Q: The target is an HTH arsR-type domain-containing protein from Filimonas: MAKKAVTPKSSNNSADSLAFNKSALKQNVLILRAIDHPLRQKLLKLIDKKKNITVKEIKAKNVIDGVIVSQHLAILRKAGLVTSEKFGRIVSYTINYATFDKAMAKFNEVSK

The starting binder is a nanobody, numbered sequentially along its chain: EVQLVESGGGLVQAGGSLRLSCVASGIIIDYRILAWYRQPPGNERDWVATIAYGETDSADSVKGRFTVSRDNAKNTLYLQMNSLEPEDTATYYCWDGLTKIWGQGTLVTVSS

Predicted structure:
């Protein structure tokens, strides 16, 4: 009488393996950290509402110190969430919706 | 569809004046960041002047001679050009800072 043991199923399938894109992962972390702050969310909403707004107008519409506003705008710019343009002394900001849409699409996928 | 249509170009003697117009459709120009650029023959397109909310600024080469303004009721951007010099000869373009759309241009020729 031969006893048949159930052979453990062993399968190494690259289609099922985890693959990490280190550059995309680092960028996604940067974007999420940049969004996860009350003042930066307020700034993003203001820039989105106005569509294209100058630094002078951003500072005029905030009760918080202009230096603090500038520091947070730099964080948003480094994360690629906003784009700046200069016209002589005038500096303006717009939302980079492509970055925002990618981050929100992936976030919504994970969160359901 | 956003369209910008420039007009008012022509031939003028040095020292003369012209007013360029840019009629916008598909956007409302109130509180918008709008600019004039120019392309001298055989050269790259250069920034001339910008209007952004209640701010204006212009390139050093035209400061004091050119004034950008807008008429919200006519949805029209203006460039008043005074004390024209032969070096001001160029095709002048209207540009919308949000959509990045250019007009087709209007030729200004300044003769000595």

A: The structures here are computed, so every effect on binding is a prediction rather than a measurement.

Q: What does mutating the binder's Tyr53 to Arg, Asp57 to Gln, Trp95 to Lys and Gly97 to Arg do to binding?

A: It is predicted to weaken binding greatly. In the starting design, Tyr53 hydrogen-bonds to the backbone of target Asn52, Asp57 to that of target Arg89, and Trp95 rests against target Glu85 and Phe87. The mutant cannot be placed reliably on the target, so no single mutation can be blamed. The starting design remains the running best.

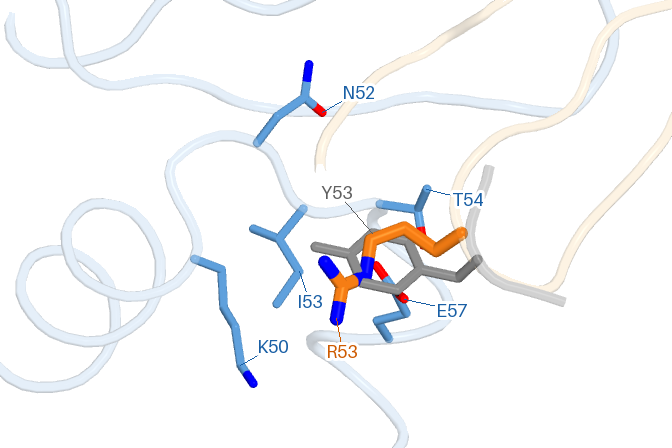
Binder Tyr53 to Arg near target Lys50, Asn52 and Glu57, with the old side chain gray, the new one orange and target residues blue. Throughout, dashed lines are the polar contacts of just the one model drawn; the text counts only contacts that most of the models share.

Q: Tell me whether Ile28 to Leu, Tyr31 to Glu, Tyr53 to Arg and Gly97 to Arg leave binding better or worse than the running best.

A: Neither; predicted binding is about equal, and the mutant is not kept. Arg97 reaches target Glu85 and Phe87 and hydrogen-bonds to target Ser92 and the Thr83 backbone. However, Arg53 loses the tyrosine's contacts and sits near the like-charged target Lys50, while binder Lys100 loses its salt bridge to target Glu85. The gains and losses may cancel.

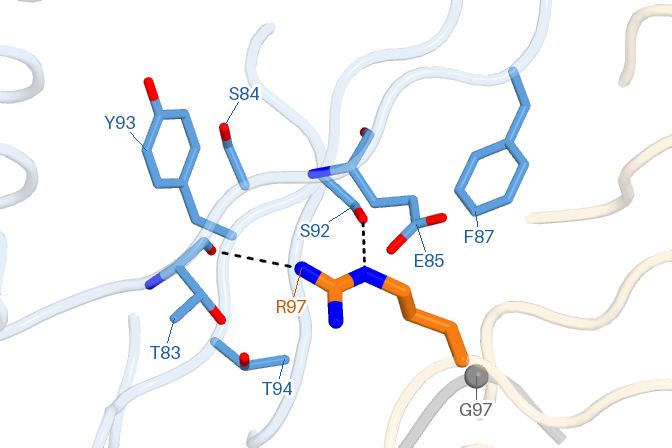
Binder Gly97 to Arg, with target Thr83, Glu85, Phe87 and Ser92.

Q: Is the mutant with Glu55 to Ile and Gly97 to Glu worth synthesizing if my goal is tighter binding?

A: No, it is predicted to bind far worse, with no dependable bound structure. Glu55 hydrogen-bonds to target Thr54, which an isoleucine side chain cannot do, and Glu97 could bring negative charge near target Glu85. Either might contribute.

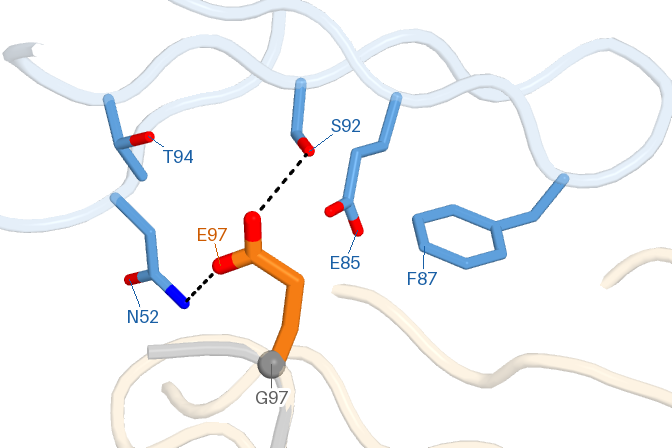
Binder Gly97 to Glu, with target Asn52, Glu85 and Phe87.

Q: Where does the mutant with Thr50 to Phe and Trp95 to Asp land relative to the running best?

A: Far below it in predicted binding. Both original residues lie against target Phe87, and Trp95 also touches target Glu85. The mutant's placement is uncertain, but phenylalanine may crowd the site, while aspartate would replace a broad ring with a charge that Glu85 repels.

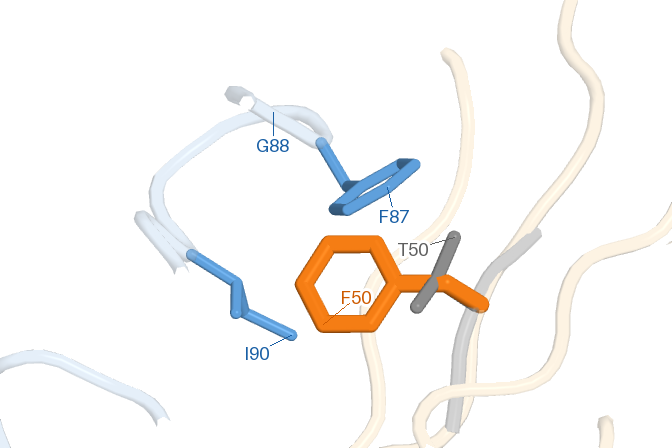
Binder Thr50 to Phe, laid onto the earlier design's pose, with target Phe87, Gly88 and Ile90.

Q: Before I put Ile28 to Leu, Tyr53 to Arg, Gly54 to Ile and Trp95 to Arg on the order sheet, do they hurt binding?

A: No, they are predicted to help, and this mutant becomes the running best. Arg53 forms a salt bridge with target Glu57, despite the nearby target Lys50, and Arg95 forms one with target Glu85. Ile54 lies against target Lys56 and Glu57, where glycine had no lasting contact, while Leu28 stays off the interface. Pairing the target's acids and adding nonpolar contact plausibly both help, though their shares cannot be separated.

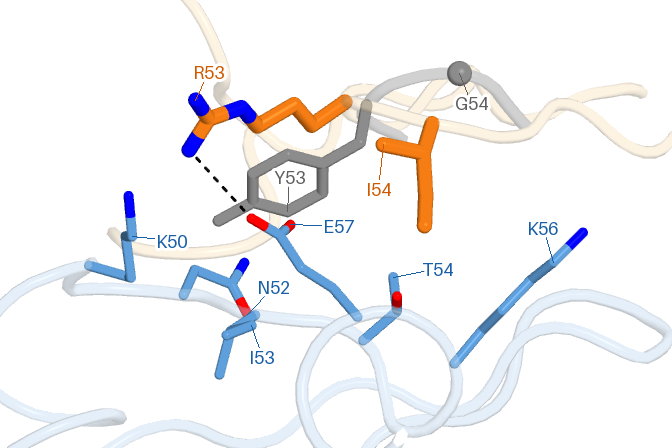
Binder Tyr53 to Arg and Gly54 to Ile, with target Lys50, Lys56 and Glu57.

Q: Which direction does binding move with Ile33 to Phe and Leu98 to Trp?

A: Downward, in the prediction. Phe33 keeps target Asn52 and Phe87 and reaches Ser92, but gives up the isoleucine's contacts with target Ile53 and Thr54. Trp98 meets the same target residues as leucine: Lys51, Asn52 and Thr94. The larger rings seem to add bulk without improving the fit, and neither is kept.

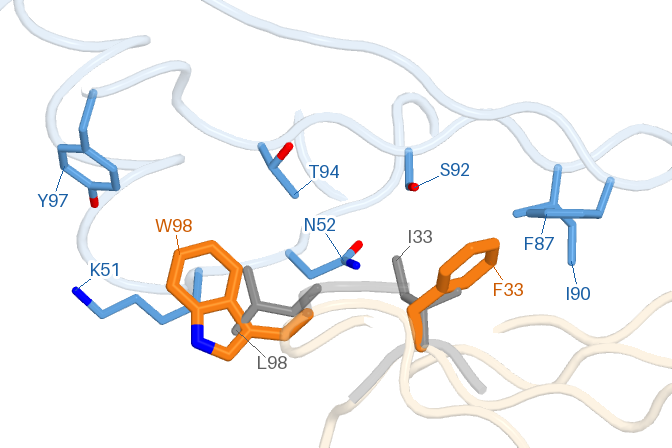
Binder Ile33 to Phe and Leu98 to Trp, with target Lys51, Asn52, Phe87 and Thr94.

Q: What does Thr50 to Glu do to binding?

A: It sharply weakens predicted binding, leaving no trustworthy bound arrangement. In the running best, Thr50 sits against target Phe87 and Ile90. This mutation comes alone, so the loss belongs to it, probably because a longer, charged side chain is costly to bury against those hydrophobic residues.

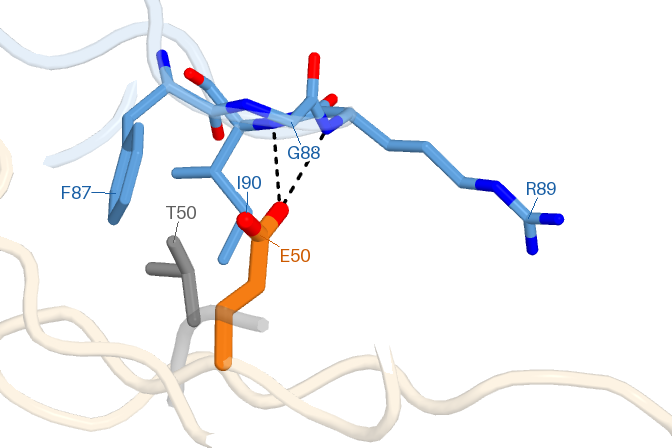
Binder Thr50 to Glu, with target Phe87 and Ile90.

Q: Do Arg53 to Gly and Asp57 to Glu leave binding better or worse than the running best?

A: Far worse, by prediction, and the mutant has no well-defined position on the target. Glycine cannot keep Arg53's salt bridge to target Glu57. Binder Asp57 pairs with target Arg89 and touches Ile90, and the longer glutamate may fit poorly there despite having the same charge.

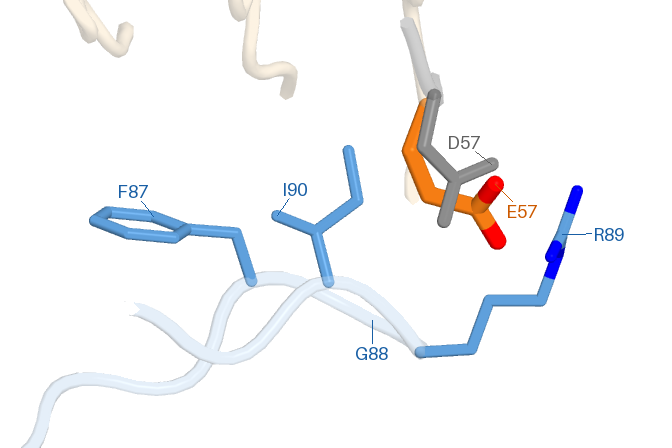
Binder Asp57 to Glu, with target Arg89 and Ile90.

Q: Is the mutant with Asp30 to Ser and Asp57 to Gly worth making for tighter binding?

A: Yes, likely so: it is predicted to bind better and becomes the running best. Gly57 gives up the salt bridge and backbone hydrogen bond to target Arg89 and only grazes Ile90. Meanwhile, binder Arg53 gains contact with target Lys50 and a hydrogen bond to the Asn52 backbone, so glycine may let the loop settle more favorably. Position 30 has no stable contact either way, but removing its charge could also matter.

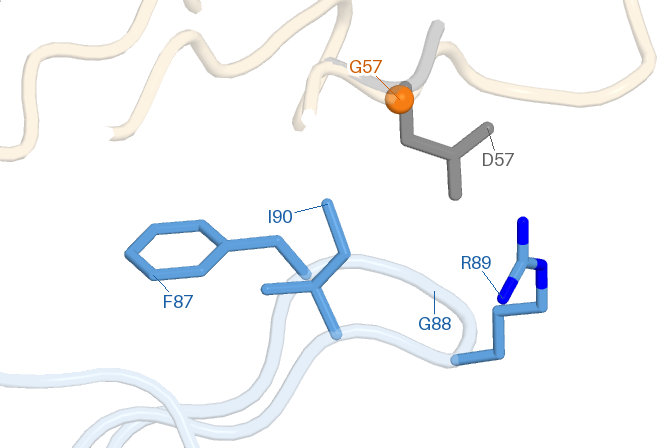
Binder Asp57 to Gly, with target Arg89 and Ile90.

Q: Where does Gly57 to Gln with Leu98 to Thr land relative to the running best?

A: Below it, as modelled. Gln57 adds hydrogen bonds to the backbone of target Arg89 and Ile90, but the shorter Thr98 only skims target Lys51 and Asn52, which leucine covers. The cost could come from that lost packing, from replacing the glycine, or from both.

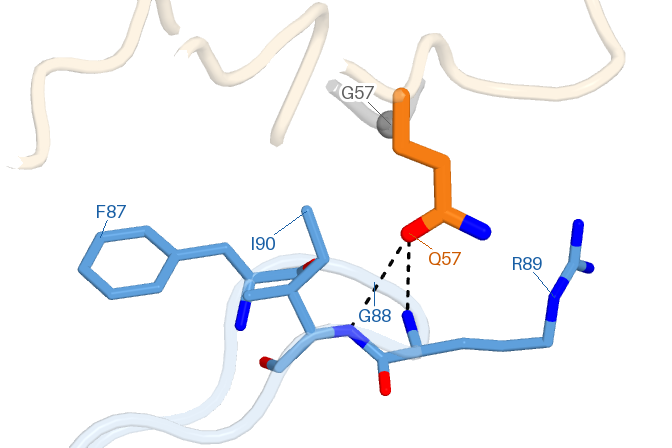
Binder Gly57 to Gln, with target Arg89 and Ile90.

Q: Before I order Ser30 to Asp, Ile54 to Glu, Gly57 to Asp and Arg95 to Trp, do they hurt binding?

A: Yes, predicted binding suffers badly. Asp57 regains its salt bridge to target Arg89, but Glu54 loses the isoleucine's hold on target Lys56 and Glu57, and Trp95 trades the bridge to target Glu85 for contact with Phe87. Every mutation also makes the binder more negative, which may suit the site's glutamates poorly.

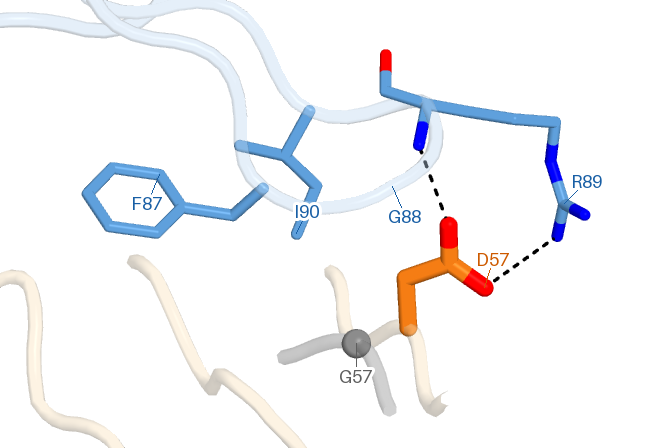
Binder Gly57 to Asp, with target Phe87, Arg89 and Ile90.

Q: Which way does binding move with Tyr31 to Glu?

A: Upward, in the prediction, making this the running best. Tyr31 has no persistent contact, and Glu31 just brushes target Lys50. Attraction to that lysine, which lies close to binder Arg53, is a plausible reason, although so light a contact does not establish it. The same mutation appeared in an earlier neutral combination, which shows how little a group's result says about each member.

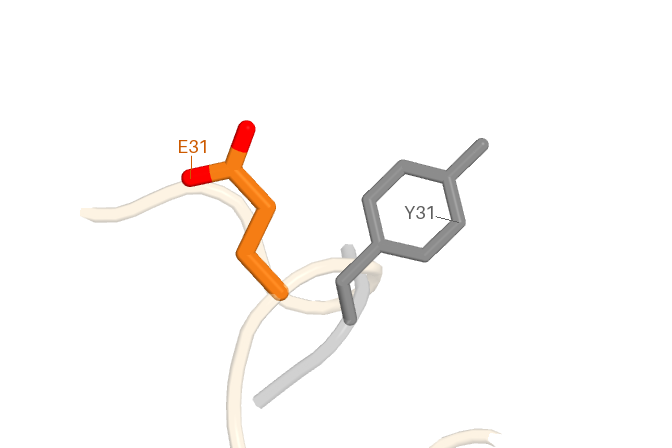
Binder Tyr31 to Glu, with no target residue close enough to be drawn.

Q: What does Gly57 to Pro do to binding?

A: It weakens computed binding greatly. Pro57 makes fuller contact with target Ile90, and the backbone of binder Ser58 gains a hydrogen bond to target Arg89, so the contacts do not explain the loss. Proline's ring may prevent a backbone shape that glycine allows.

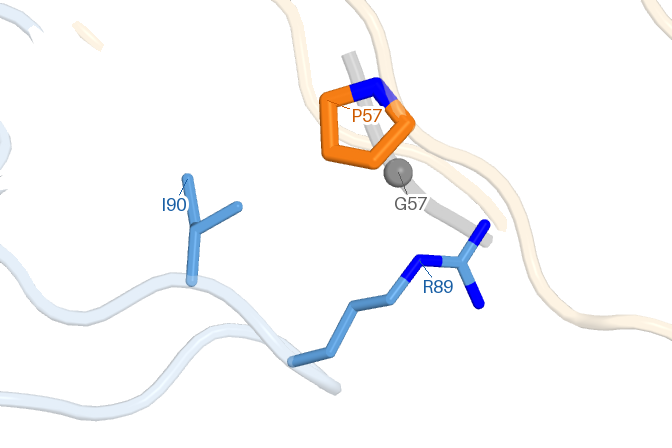
Binder Gly57 to Pro, with target Arg89 and Ile90.

Q: Tell me whether Thr50 to Val, Arg53 to Lys, Ile54 to Leu and Glu55 to Lys leave binding better or worse.

A: Much worse than the running best, by prediction. Val50 still meets target Phe87, but Leu54 loses target Lys56. Lys53 keeps neither arginine's salt bridge to target Glu57 nor its hydrogen bond to Asn52, yet remains near target Lys50. Lys55 loses the hydrogen bond to target Thr54 and puts positive charge beside Lys56. The loop appears to exchange attraction for repulsion.

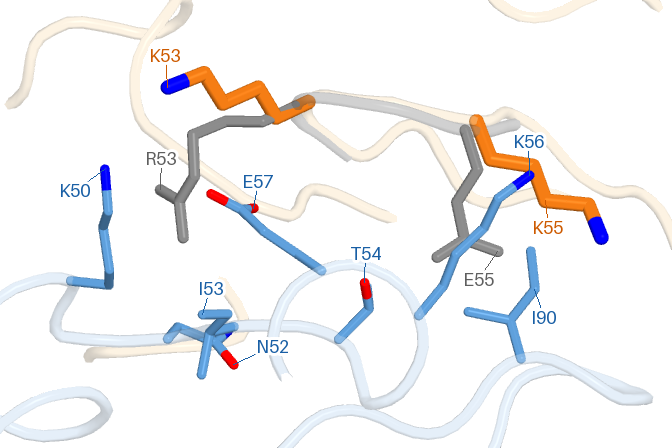
Binder Arg53 to Lys and Glu55 to Lys, with target Lys50, Thr54, Lys56 and Glu57.

Q: Is a mutant with Glu31 to Phe, Arg53 to Trp, Arg95 to Leu and Leu98 to Asn worth synthesizing?

A: No, it is expected to bind worse. Trp53 spreads over target Lys50, Glu57 and Lys61, and Leu95 touches target Phe87, but both arginine salt bridges disappear. Asn98 hydrogen-bonds to target Asn52 while losing Lys51 and Thr94, and Phe31 finds no lasting partner. The new contacts apparently fail to repay the lost ones.

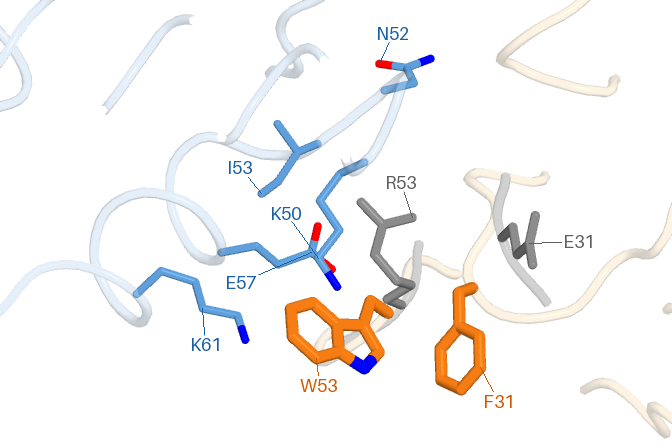
Binder Arg53 to Trp and Glu31 to Phe, with target Lys50, Glu57 and Lys61.

Q: Where do Ile33 to Val, Ile54 to Gly, Arg95 to Trp and Gly97 to Arg land relative to the running best?

A: Far below it in predicted binding. Val33 gains a backbone hydrogen bond to target Asn52 but loses Ile53, and Arg97 hydrogen-bonds to the backbone of target Thr83 and Ser92. Gly54 surrenders most of the isoleucine's contact, and neither Trp95 nor Arg97 forms a salt bridge with target Glu85. Arginine at 97 seems no substitute for arginine at 95.

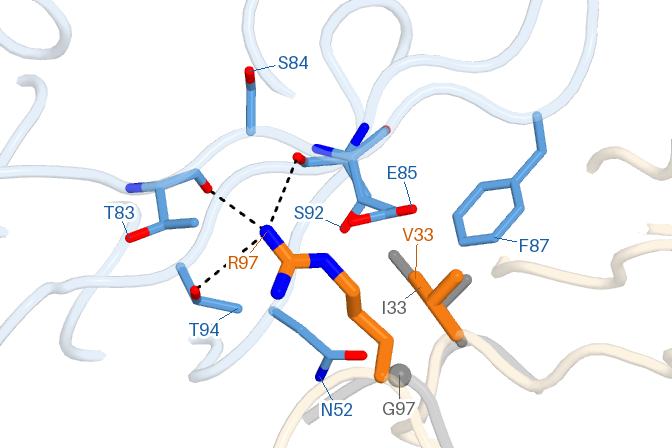
Binder Ile33 to Val and Gly97 to Arg, with target Asn52, Thr83, Glu85 and Ser92.

Q: Before Arg95 to Glu and Lys100 to Gly go on the order sheet, do they hurt binding?

A: Yes, modelled binding suffers. Glu95 faces target Glu85 with a like charge where arginine made a salt bridge. Lys100 has no consistent target contact in the running best, so the charge reversal is the likelier cause, though it is not isolated.

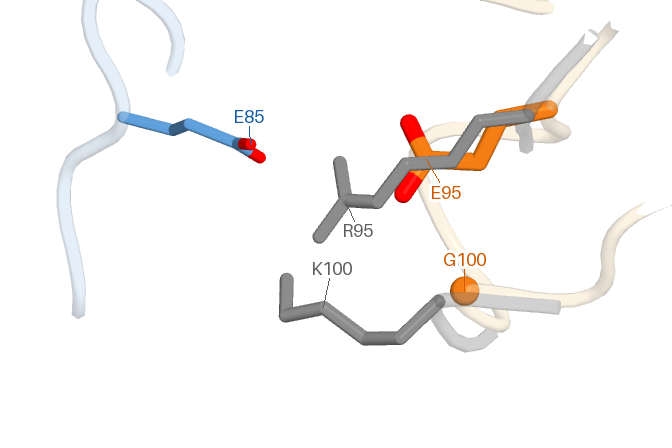
Binder Arg95 to Glu and Lys100 to Gly, with target Glu85.

Q: Which direction does binding move with Arg53 to Pro, Ile54 to Arg, Glu55 to Pro and Gly57 to Ser?

A: Steeply downward, in the prediction, with no reliable complex to inspect. The mutations remove the side chains that bond to target Asn52, Thr54 and Glu57, and the two prolines may also distort the loop.

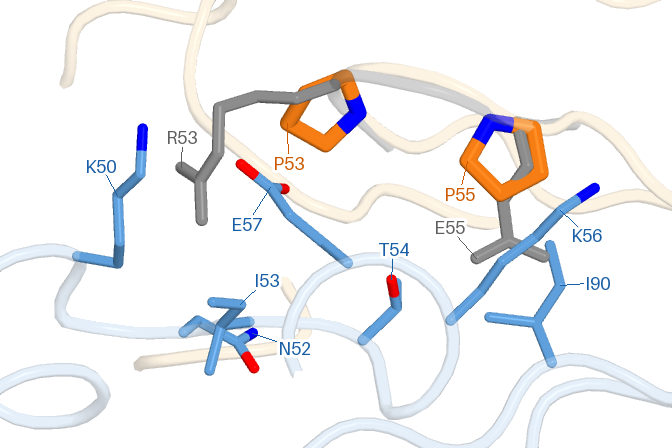
Binder Glu55 to Pro and Arg53 to Pro, with target Asn52, Thr54, Lys56 and Glu57.

Q: Which design is best overall?

A: The running best after Tyr31 to Glu: EVQLVESGGGLVQAGGSLRLSCVASGILISERILAWYRQPPGNERDWVATIARIETGSADSVKGRFTVSRDNAKNTLYLQMNSLEPEDTATYYCRDGLTKIWGQGTLVTVSS

It carries Ile28 to Leu, Asp30 to Ser, Tyr31 to Glu, Tyr53 to Arg, Gly54 to Ile, Asp57 to Gly and Trp95 to Arg. It is predicted to bind far better than the start, and its interface is modelled with confidence.

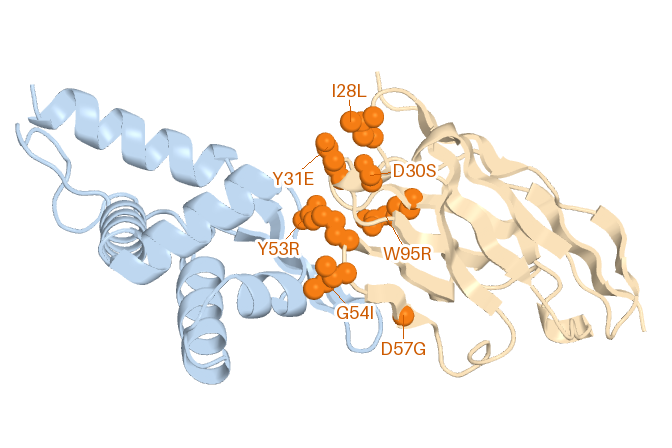
The whole final complex, with the target pale blue, the binder pale orange and side chains that differ from the start as orange spheres.

Q: What does this target want from a binder?

A: The predictions favor well-placed charges around a hydrophobic patch. Binder Arg53 and Arg95 pair with target Glu57 and Glu85, and binder Ile54 lies along target Lys56 and Glu57, though these three arrived together. Binder Glu55 hydrogen-bonds to target Thr54, and Glu31, near target Lys50, is the one gain traced to a single mutation.

Binder Ala35, Trp47 and the small, uncharged Thr50 cover target Phe87, while the aliphatic Ile33 and Leu98 both meet target Asn52. Glycine is favored at binder position 57, even though larger residues make more contact there.

The predictions argue most directly against glutamate at binder position 50 and proline at 57. Combined mutations also suggest avoiding acids at 54 and 95, lysine at 55, bulky rings at 33 and 98, and giving up either Arg53 or Arg95.